Target, the FAD assembly factor SdhE from Gammaproteobacteria: MREMREMREQREDDRQYDRVLWRSRRGMLELDLVLVDFARARYALLPCVEQAAYRGLLDQDDWTVWDWLQRRATPPAAYAAIVESIVAFVADGVHQRRE
Starting antibody Fv, heavy chain (VH) then light chain (VL): VH: EVQLQESGPSLVKPSQTLSLTCSVTGDSLSGLAVSWIRKFPGNKLEYMGYIDYDGDTYYHPSLKSRISITRDTSKNQHYLQLSSVTTEDTATYYCANFKQFYWGEGTLVTVSA VL: DIVLTQSPATLSVTPGDSVSLSCRASQSIYSDLHWYQQKSHESPRLLIKYASKLASGIPSRFSGSGSGTDFTLSINSVETEDFGMYFCQQDLNPSRTFGGGTKLEIK

Predicted structure:
Amino acid sequence: MREMREMREQREDDRQYDRVLWRSRRGMLELDLVLVDFARARYALLPCVEQAAYRGLLDQDDWTVWDWLQRRATPPAAYAAIVESIVAFVADGVHQRRE
Amino acid sequence: EVQLQESGPSLVKPSQTLSLTCSVTGDSLSGLAVSWIRKFPGNKLEYMGYIDYDGDTYYHPSLKSRISITRDTSKNQHYLQLSSVTTEDTATYYCANFKQFYWGEGTLVTVSA
Amino acid sequence: DIVLTQSPATLSVTPGDSVSLSCRASQSIYSDLHWYQQKSHESPRLLIKYASKLASGIPSRFSGSGSGTDFTLSINSVETEDFGMYFCQQDLNPSRTFGGGTKLEIK
């Protein structure tokens, strides 16, 4: 019972991860290179609250997200932490090692 | 604003290869993902596949042996090739983008002897 | 393939009526569903993206709801320009699929 529930929850997490990767491709090249790499490297490791924030970030329009990441605008409180996590990911140069 | 326009022959003979071009015009869209869709007589839509901004492709399994989607980024053109066509491939063909939701005007292709 | 089943196949109404169109997915697609309108001799026009988000330039009489497997497009007070075909389309993964369509026609 518990083992079967845990396997079902893992399959759902895998489906959501695949969906997140698919949705991270936005059709705006500079943004896509950042978001796809971040999602692949970090999404599964984020706390549930921040995973939900990332999914919500994907619902925002591309130029709005880009302006937040470029520090041209302040994100709403709901997205502040996830935006900082993405900026930190880019700054660490982990982006360069993703291949 | 982005515009998509399909072009190519309106009549193709059975067993030949259908070849269509999607020309992309408008602002700032190097790397636009382009999908191909067709509408059969009877108003049924079929998703055929895409080519993404990085050149990655997807082909619907029902077409996988016959379809090729390619692009020339220097010309902002995308190409559909569908080999070994039959009369059942008669349809209106569209190019579209499903991230920004642009659609071309569509071009009717008839497959007939 | 994820199958989308639209119902009814045809809906006959008088202008001013309010209507709901159904789209059901064969498996959960979360909220990754788009609604299109297609009139004769035109390309599809996006109405609703991601189940409930009204597309730019679309009148507010259109709305969408649902998640998982059951989705609804609602038109409040149908206008004469609303008659035509309506399609749902899932965007959960690269193998996008369309529903069979609902024809909205004048009674």

SdhE is a small protein that helps attach FAD to a subunit of succinate dehydrogenase. Residues are numbered sequentially along each chain shown, so antibody numbers do not follow Kabat or similar schemes. Every structure and every outcome in these notes comes from computation on predicted interfaces; nothing here has been measured in the laboratory.

The site is built from helices joined by a short loop, R25 to M28. It is rich in arginine (target R15, R19, R23, R25 and R26), with target W22 exposed in the middle and target E12, D32, D59 and D62 adding some negative charge. In the starting model, heavy-chain D52 and D54 both form salt bridges with target R25, and heavy-chain Y53 rests against target L29 and D32. Heavy-chain K99 and Q100 hydrogen-bond to the backbone of the 25–28 loop. On the other side, light-chain Y30 hydrogen-bonds to target E12, light-chain D32 pairs with target R19, light-chain Y50 covers target R23, and light-chain D91, P94 and R96 surround target W22.

Each variant is compared with the parent sequence, the best design so far. A variant predicted to bind better becomes the new parent; otherwise the parent stands.

The first variant carries heavy-chain L32P in CDR-H1 and heavy-chain D54T in CDR-H2. Introducing L32P and D54T is predicted to raise binding to the target, so this variant becomes the parent sequence. The contacts do not explain the gain: residue 32 touches nothing steadily before or after, and T54 gives up the salt bridge to target R25. Heavy-chain D52 still holds that arginine, so the second acid was perhaps dispensable.

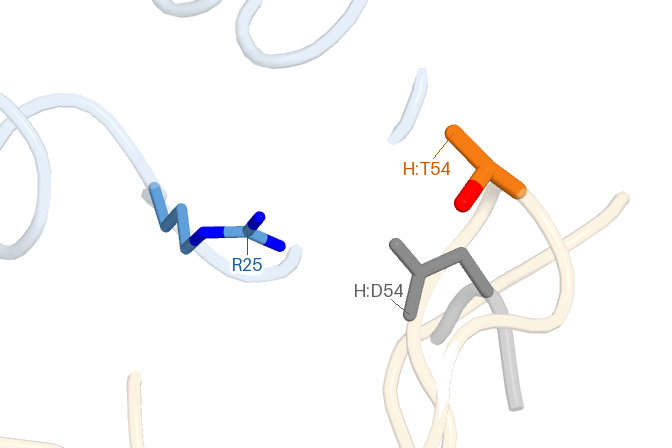
Heavy-chain D54T near target R25, with the old side chain in gray, the new one in orange and the target residue in blue. Here and below, any dashes link polar atoms that lie close in one sampled model; a bond that most other predictions lack is treated as absent in the text.

The next variant combines heavy-chain Y50F with light-chain Y30K, Y50G and N93M. Within the binder, this set of changes is predicted to decrease affinity for the target by a large margin. The model no longer places the complex reliably, so there are no new contacts to read. What is at stake is clear in the parent: heavy-chain Y50 lies against target W22, light-chain Y30 against target R19, and light-chain Y50 against target R23. One likely problem is Y30K, which brings a positive charge to an arginine-rich patch.

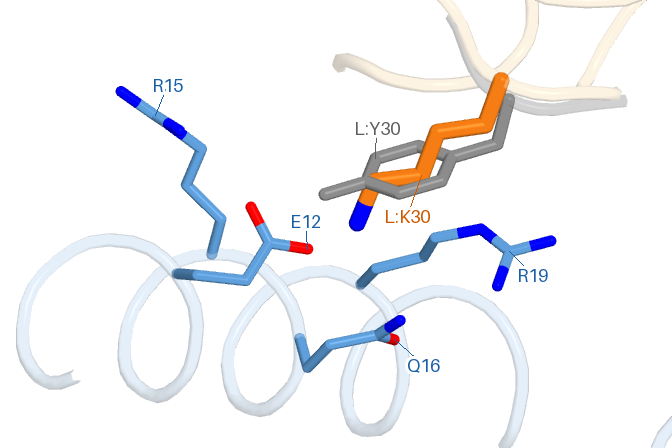
Light-chain Y30K, laid onto the earlier design's pose, with target E12, R15, Q16 and R19.

Now take heavy-chain D52S together with light-chain Y50K, D91E and N93A. Bottom line on this variant: much poorer predicted binding. Again the predicted pose is unreliable. In the parent, heavy-chain D52 pairs with target R25, and light-chain D91 hydrogen-bonds to target W22 through both its backbone and its side chain. A plausible reason for the drop is charge: D52S removes an acid opposite an arginine, while Y50K sets a lysine near target R23.

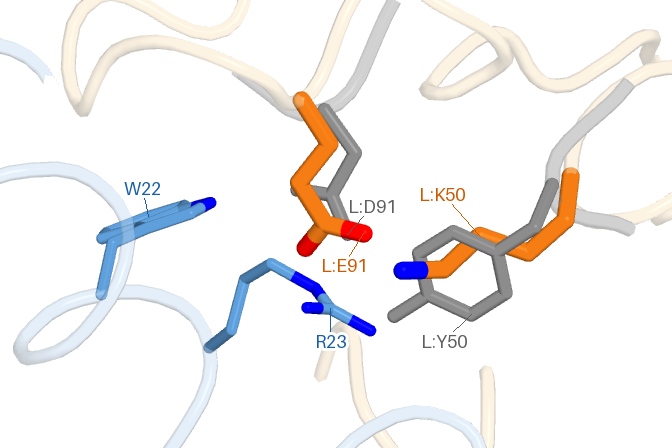
Light-chain D91E and Y50K, with target W22 and R23.

The next four replacements are heavy-chain Y50N and Y53F and light-chain N93Y and P94L. For this variant, the model expects binding to fall sharply, and it offers no dependable new pose. Heavy-chain Y50 and light-chain P94 both press on target W22 in the parent, while heavy-chain Y53 covers target L29, D32, L33 and V36. Y50N probably hurts by swapping an aromatic ring for a small polar group beside the tryptophan, but the four effects cannot be separated.

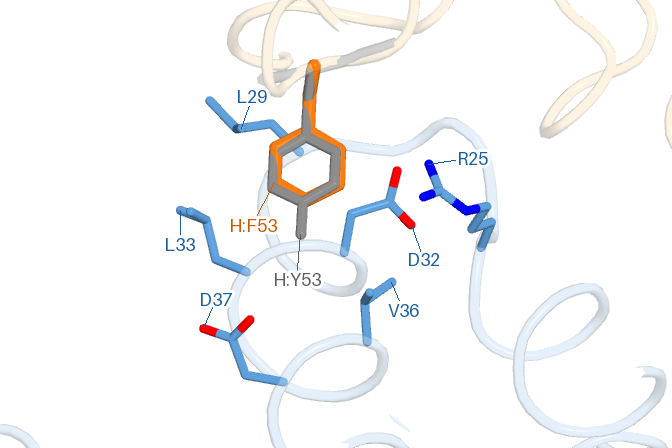
Heavy-chain Y53F, laid onto the earlier design's pose, with target R25, L29, D32, L33, V36 and D37.

A light-chain pair follows: D32W in CDR-L1 and Y50V in CDR-L2. With D32W and Y50V in place, the binder appears, by prediction, to underperform the parent sequence badly. The original D32 forms a salt bridge with target R19, and the original Y50 covers target R23; the variant's own contacts cannot be modelled with confidence. Tryptophan carries no charge to answer R19, which may account for part of the loss.

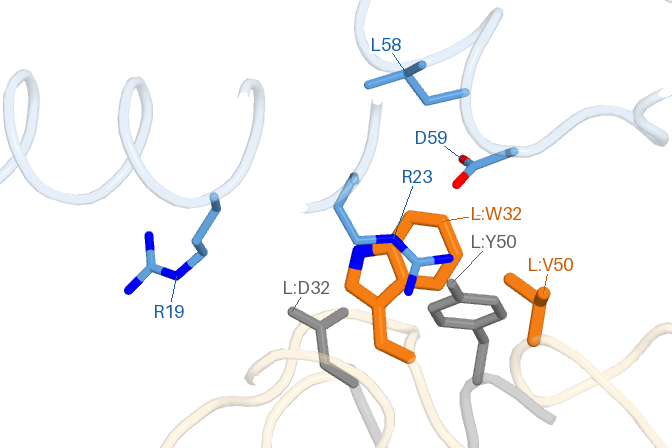
Light-chain D32W and Y50V, with target R19, R23, L58 and D59.

Attention moves to CDR-H1, with heavy-chain L29N and A33I. L29N and A33I, when placed in the parent sequence, are predicted to shift binding to the target favorably, and both are carried forward. Neither original residue made a steady contact. N29 now sits against target L29 and hydrogen-bonds to target E30, I33 just reaches target G27, and the earlier replacement P32 settles on G27 as well. The gain plausibly comes from a loop that had been idle and now meets the target, though the two edits are not tested apart.

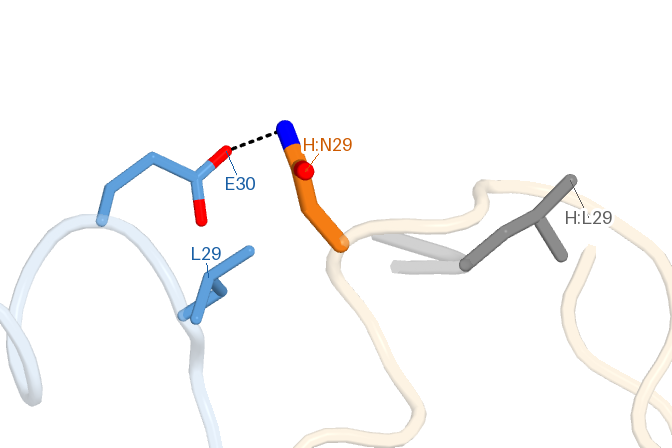
Heavy-chain L29N, with target L29 and E30.

The next variant pairs light-chain D32G with light-chain L92V. Introducing D32G and L92V is predicted to lower binding to the target greatly. Both parent side chains lie on target R19, and D32 also forms a salt bridge with it. The variant has no trustworthy pose. Glycine has neither charge nor bulk to offer the arginine, a likely contributor here.

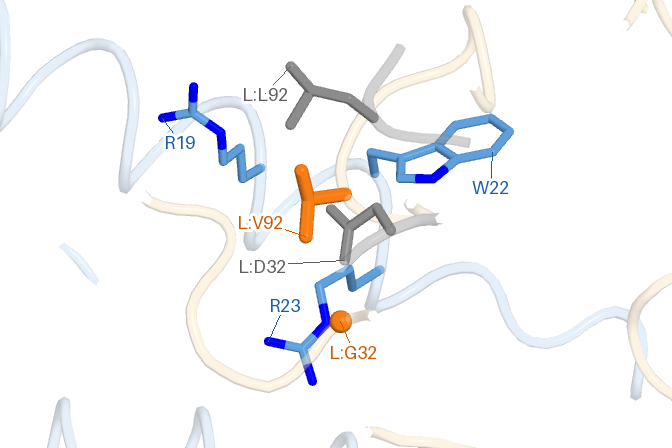
Light-chain L92V and D32G, with target R19, W22 and R23.

Four quieter positions change next: heavy-chain S28R and F98L, and light-chain I29V and N93S. Within the binder, these changes together are predicted to increase affinity for the target, and the variant becomes the parent sequence. The contacts say little about why. The first three positions have no steady contact before or after, and residue 93 only grazes target W22 in either form. The one visible gain is indirect: heavy-chain I33 now packs against target W22.

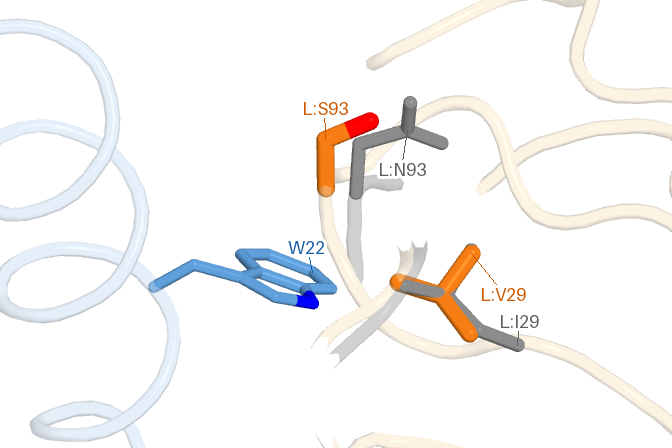
Light-chain N93S and I29V, with target W22.

Light-chain S31L and D91N come next. Bottom line on S31L and D91N: much poorer predicted binding. N91 keeps the backbone hydrogen bond to target W22 but loses the side-chain hydrogen bond and the packing, and L31 loses a slight contact with target R19. Farther off, light-chain Y30 lets go of target E12, light-chain D32 loses its salt bridge with target R19, and heavy-chain N29 leaves target L29. A new hydrogen bond from heavy-chain K99 to the backbone of target R25 evidently does not compensate. Losing the acid at 91 may matter on so basic a surface.

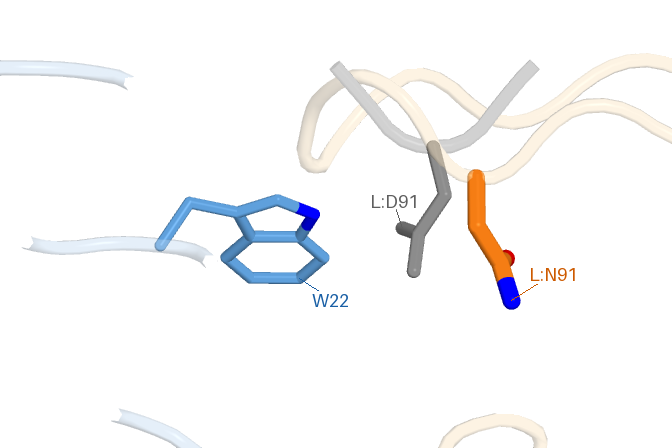
Light-chain D91N, with target W22.

The next variant brings heavy-chain P32W, Y53Q and K99E together with light-chain Y30H. For this variant, the model expects binding to fall by a large margin. W32 keeps only target L29, Q53 keeps only target D32, and H30 stays on target R19 but loses target E12. E99 gains a salt bridge with target R25 but gives up the hydrogen bond to the backbone of target W22, while heavy-chain D52 loses its own bridge to R25. Heavy-chain I33 also shifts from W22 to R25. The new acid may simply be replacing a charge pair that D52 already supplied.

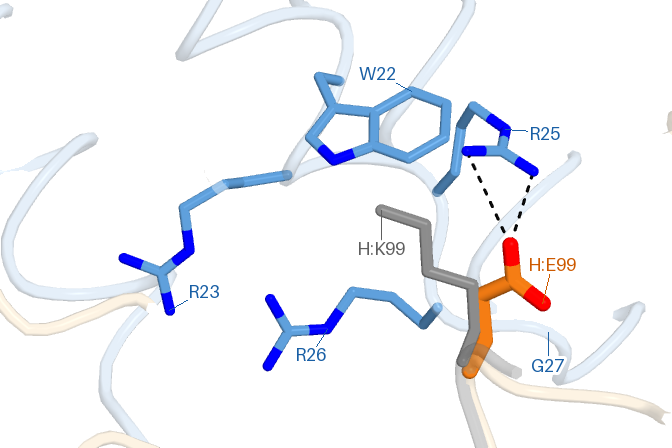
Heavy-chain K99E, with target W22, R23, R25, R26 and G27.

Here heavy-chain D56I is joined by light-chain Y30G. With D56I and Y30G in place, the binder appears, by prediction, to underperform the parent sequence, this time by a plain rather than a large margin. Residue 56 touches nothing steadily in either form. At residue 30, the hydrogen bond to target E12 and the packing on target R19 both vanish, and light-chain Y50 comes away from target R23. Glycine has no side chain to reach the target, the likeliest reading of the loss.

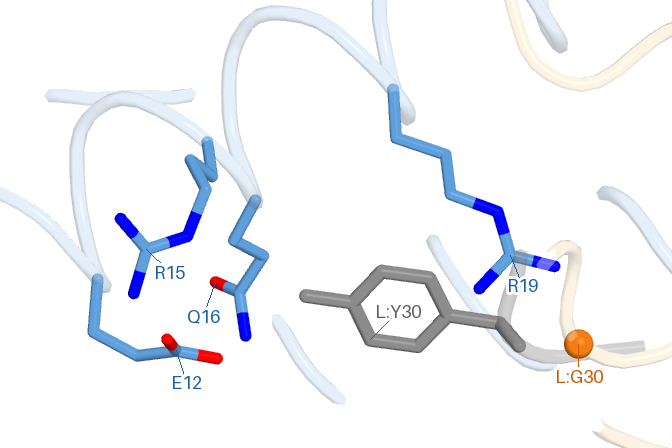
Light-chain Y30G, with target E12, R15, Q16 and R19.

Consider heavy-chain K99V and Q100M with light-chain S93V and R96F. This set, when placed in the parent sequence, is predicted to shift binding to the target strongly and unfavorably. In the parent, K99 hydrogen-bonds to the backbone of target W22, and Q100 hydrogen-bonds to the backbone of target R26 and to target D62. No reliable pose shows what replaces them. Valine and methionine side chains cannot make such hydrogen bonds, which probably contributes.

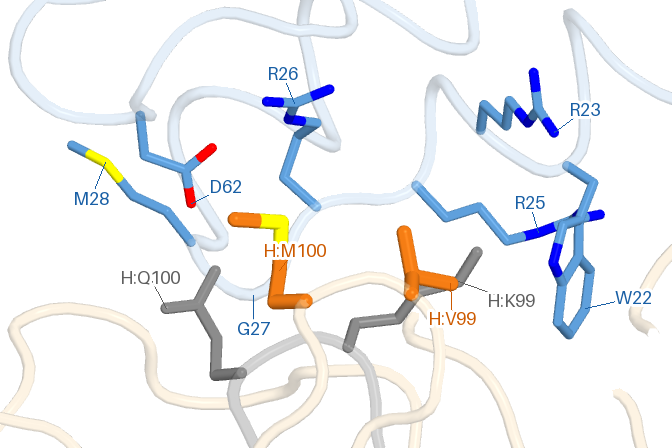
Heavy-chain K99V and Q100M, with target W22, R23, R25, R26, G27, M28 and D62.

Four light-chain replacements follow: D32Y, Y50D, L92V and S93T. Introducing them is predicted to lower binding to the target, plainly but not drastically. Y32 swaps the salt bridge with target R19 for packing on target R23 and a hydrogen bond to target D59. D50 gains a salt bridge with R23, as does light-chain D91, and V92 still rests on R19. Light-chain Y30, however, turns from target E12 to R19, and heavy-chain K99 ends up near the like charge of R23. New charge pairs apparently do not repay the old arrangement.

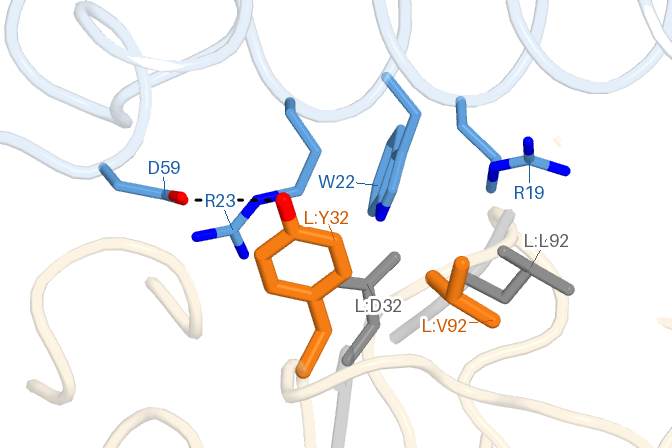
Light-chain D32Y and L92V, with target R19, W22, R23 and D59.

Next come light-chain Y30F, L92D, S93E and P94Y. Within the binder, these changes are predicted to decrease affinity for the target by a large margin. D92 gains salt bridges with target R15 and R19, and Y94 still packs on target W22. Heavy-chain Y50 and K99 also pick up hydrogen bonds at target R25. Against this, F30 stays on R19 but loses target E12, and light-chain Y50 leaves target R23. Phenylalanine lacks tyrosine's hydroxyl, which fits the lost hydrogen bond, though not necessarily the whole drop.

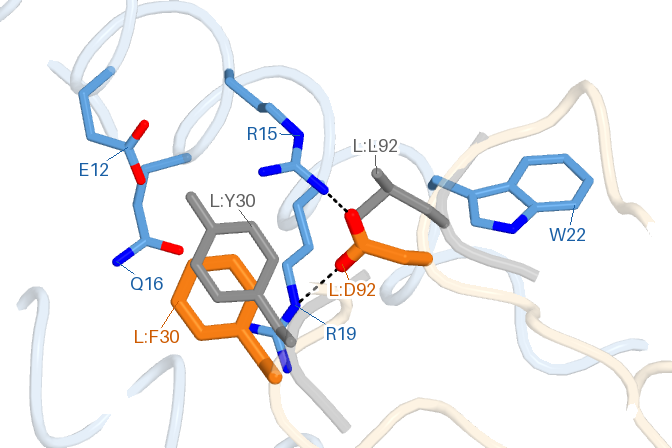
Light-chain Y30F and L92D, with target E12, R15, Q16, R19 and W22.

Now light-chain D32E and Y50E are tried as a pair. Bottom line on D32E and Y50E: much poorer predicted binding. E32 keeps the salt bridge with target R19 and adds one with target R23, yet E50 makes no steady contact where the tyrosine had covered R23. The lost aromatic surface at 50 is a reasonable suspect, since charge at 32 is preserved.

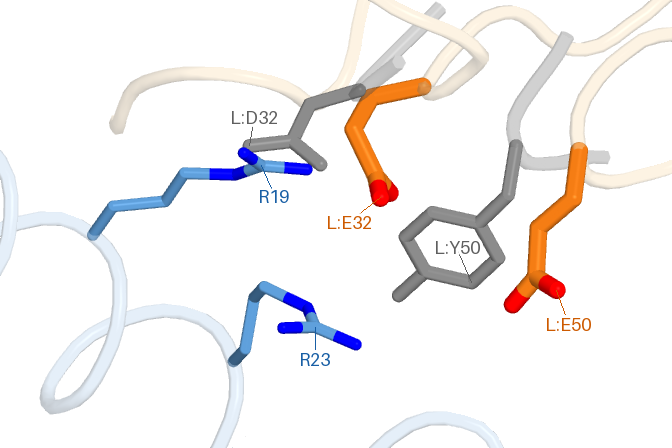
Light-chain D32E and Y50E, with target R19 and R23.

Heavy-chain P32E and light-chain D91H form the next variant. For P32E and D91H, the model expects binding to fall sharply, without a dependable pose. By now P32 packs on target G27, M28 and L29, and D91 holds target W22 by hydrogen bonds and packing. A charged glutamate is probably a poor partner for that largely nonpolar stretch.

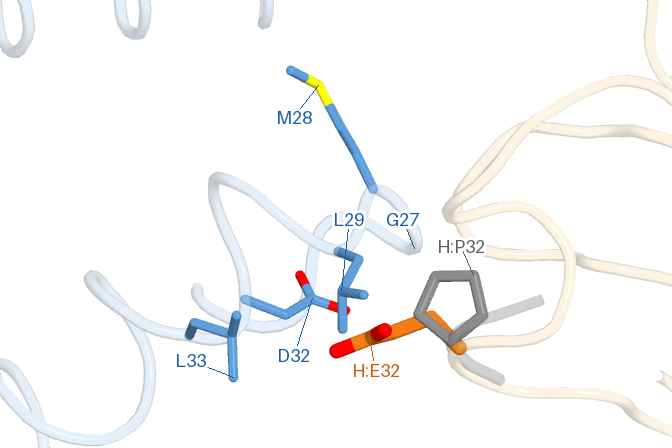
Heavy-chain P32E, laid onto the earlier design's pose, with target G27, M28, L29, D32 and L33.

The same two positions change again, to heavy-chain P32W and light-chain D91K. With P32W and D91K in place, the binder appears, by prediction, to underperform the parent sequence badly, and the pose is again uncertain. D91K reverses a charge amid target arginines, so repulsion is a likely factor; the much larger W32 may also fit poorly.

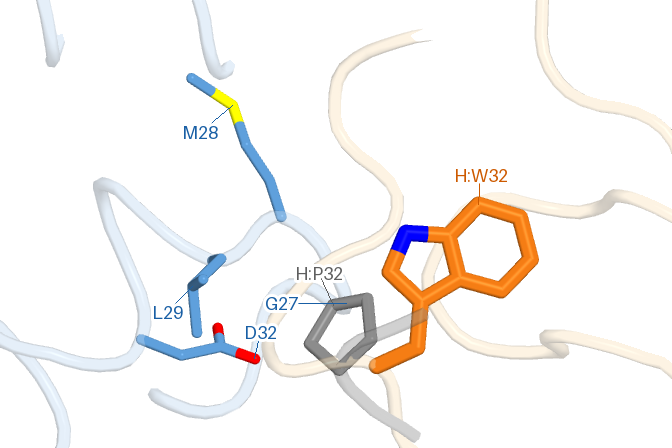
Heavy-chain P32W, laid onto the earlier design's pose, with target G27, M28, L29 and D32.

Heavy-chain D52Q is then combined with light-chain D91L. D52Q and D91L, when placed in the parent sequence, are predicted to shift binding to the target strongly and unfavorably. The parent's D52 pairs with target R25, and its D91 hydrogen-bonds to target W22; neither new contact can be modelled reliably. Both edits remove a negative charge from a basic site, a likely common cause.

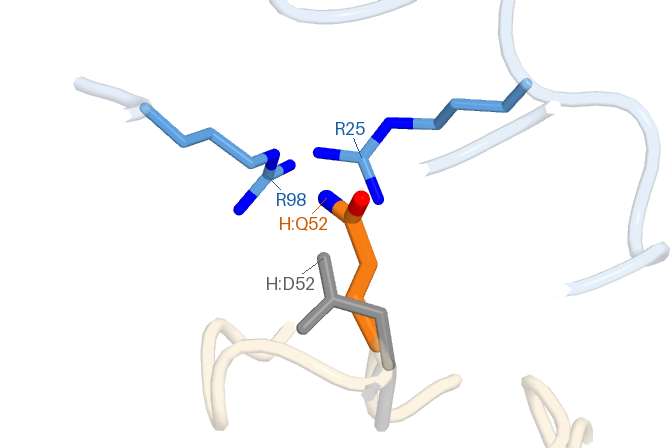
Heavy-chain D52Q, laid onto the earlier design's pose, with target R25 and R98.

That completes the series. The best design is the variant that introduced heavy-chain S28R and F98L and light-chain I29V and N93S, on top of heavy-chain L32P, D54T, L29N and A33I. It is predicted to bind far better than the start, with a confidently modelled interface.

Best design, heavy chain then light chain: VH: EVQLQESGPSLVKPSQTLSLTCSVTGDRNSGPIVSWIRKFPGNKLEYMGYIDYTGDTYYHPSLKSRISITRDTSKNQHYLQLSSVTTEDTATYYCANLKQFYWGEGTLVTVSA VL: DIVLTQSPATLSVTPGDSVSLSCRASQSVYSDLHWYQQKSHESPRLLIKYASKLASGIPSRFSGSGSGTDFTLSINSVETEDFGMYFCQQDLSPSRTFGGGTKLEIK

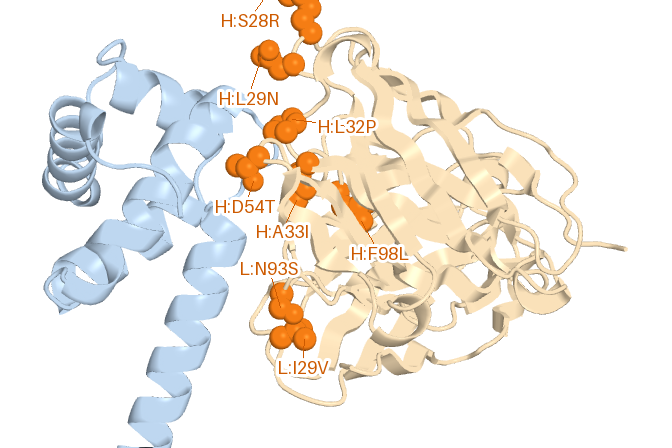
The whole final complex, with the target in pale blue, the binder in pale orange, and the side chains that differ from the start as orange spheres.

What does this target want from a binder? The predictions favor acids facing its arginines, at the right places: heavy-chain D52 for target R25 and light-chain D32 for target R19. Light-chain D91 belongs with them, holding target W22; all five substitutes tried there came in losing variants. Extra acids are no shortcut, since new salt bridges at light-chain 32, 50 and 92 and heavy-chain 99 all appeared in variants predicted to be worse.

The predictions also favor tyrosine at heavy-chain 50 and 53 and at light-chain 30 and 50, where an aromatic ring covers the target and a hydroxyl can add a hydrogen bond. Heavy-chain K99 and Q100 appear to serve best as polar side chains reaching the target's backbone. In CDR-H1, compact P32 and nonpolar I33, with polar N29 beside them, suit the loop and target W22, while tryptophan or glutamate at 32 is best avoided. Every variant changed at least two residues, so these remain patterns across combinations, not proven effects of single side chains.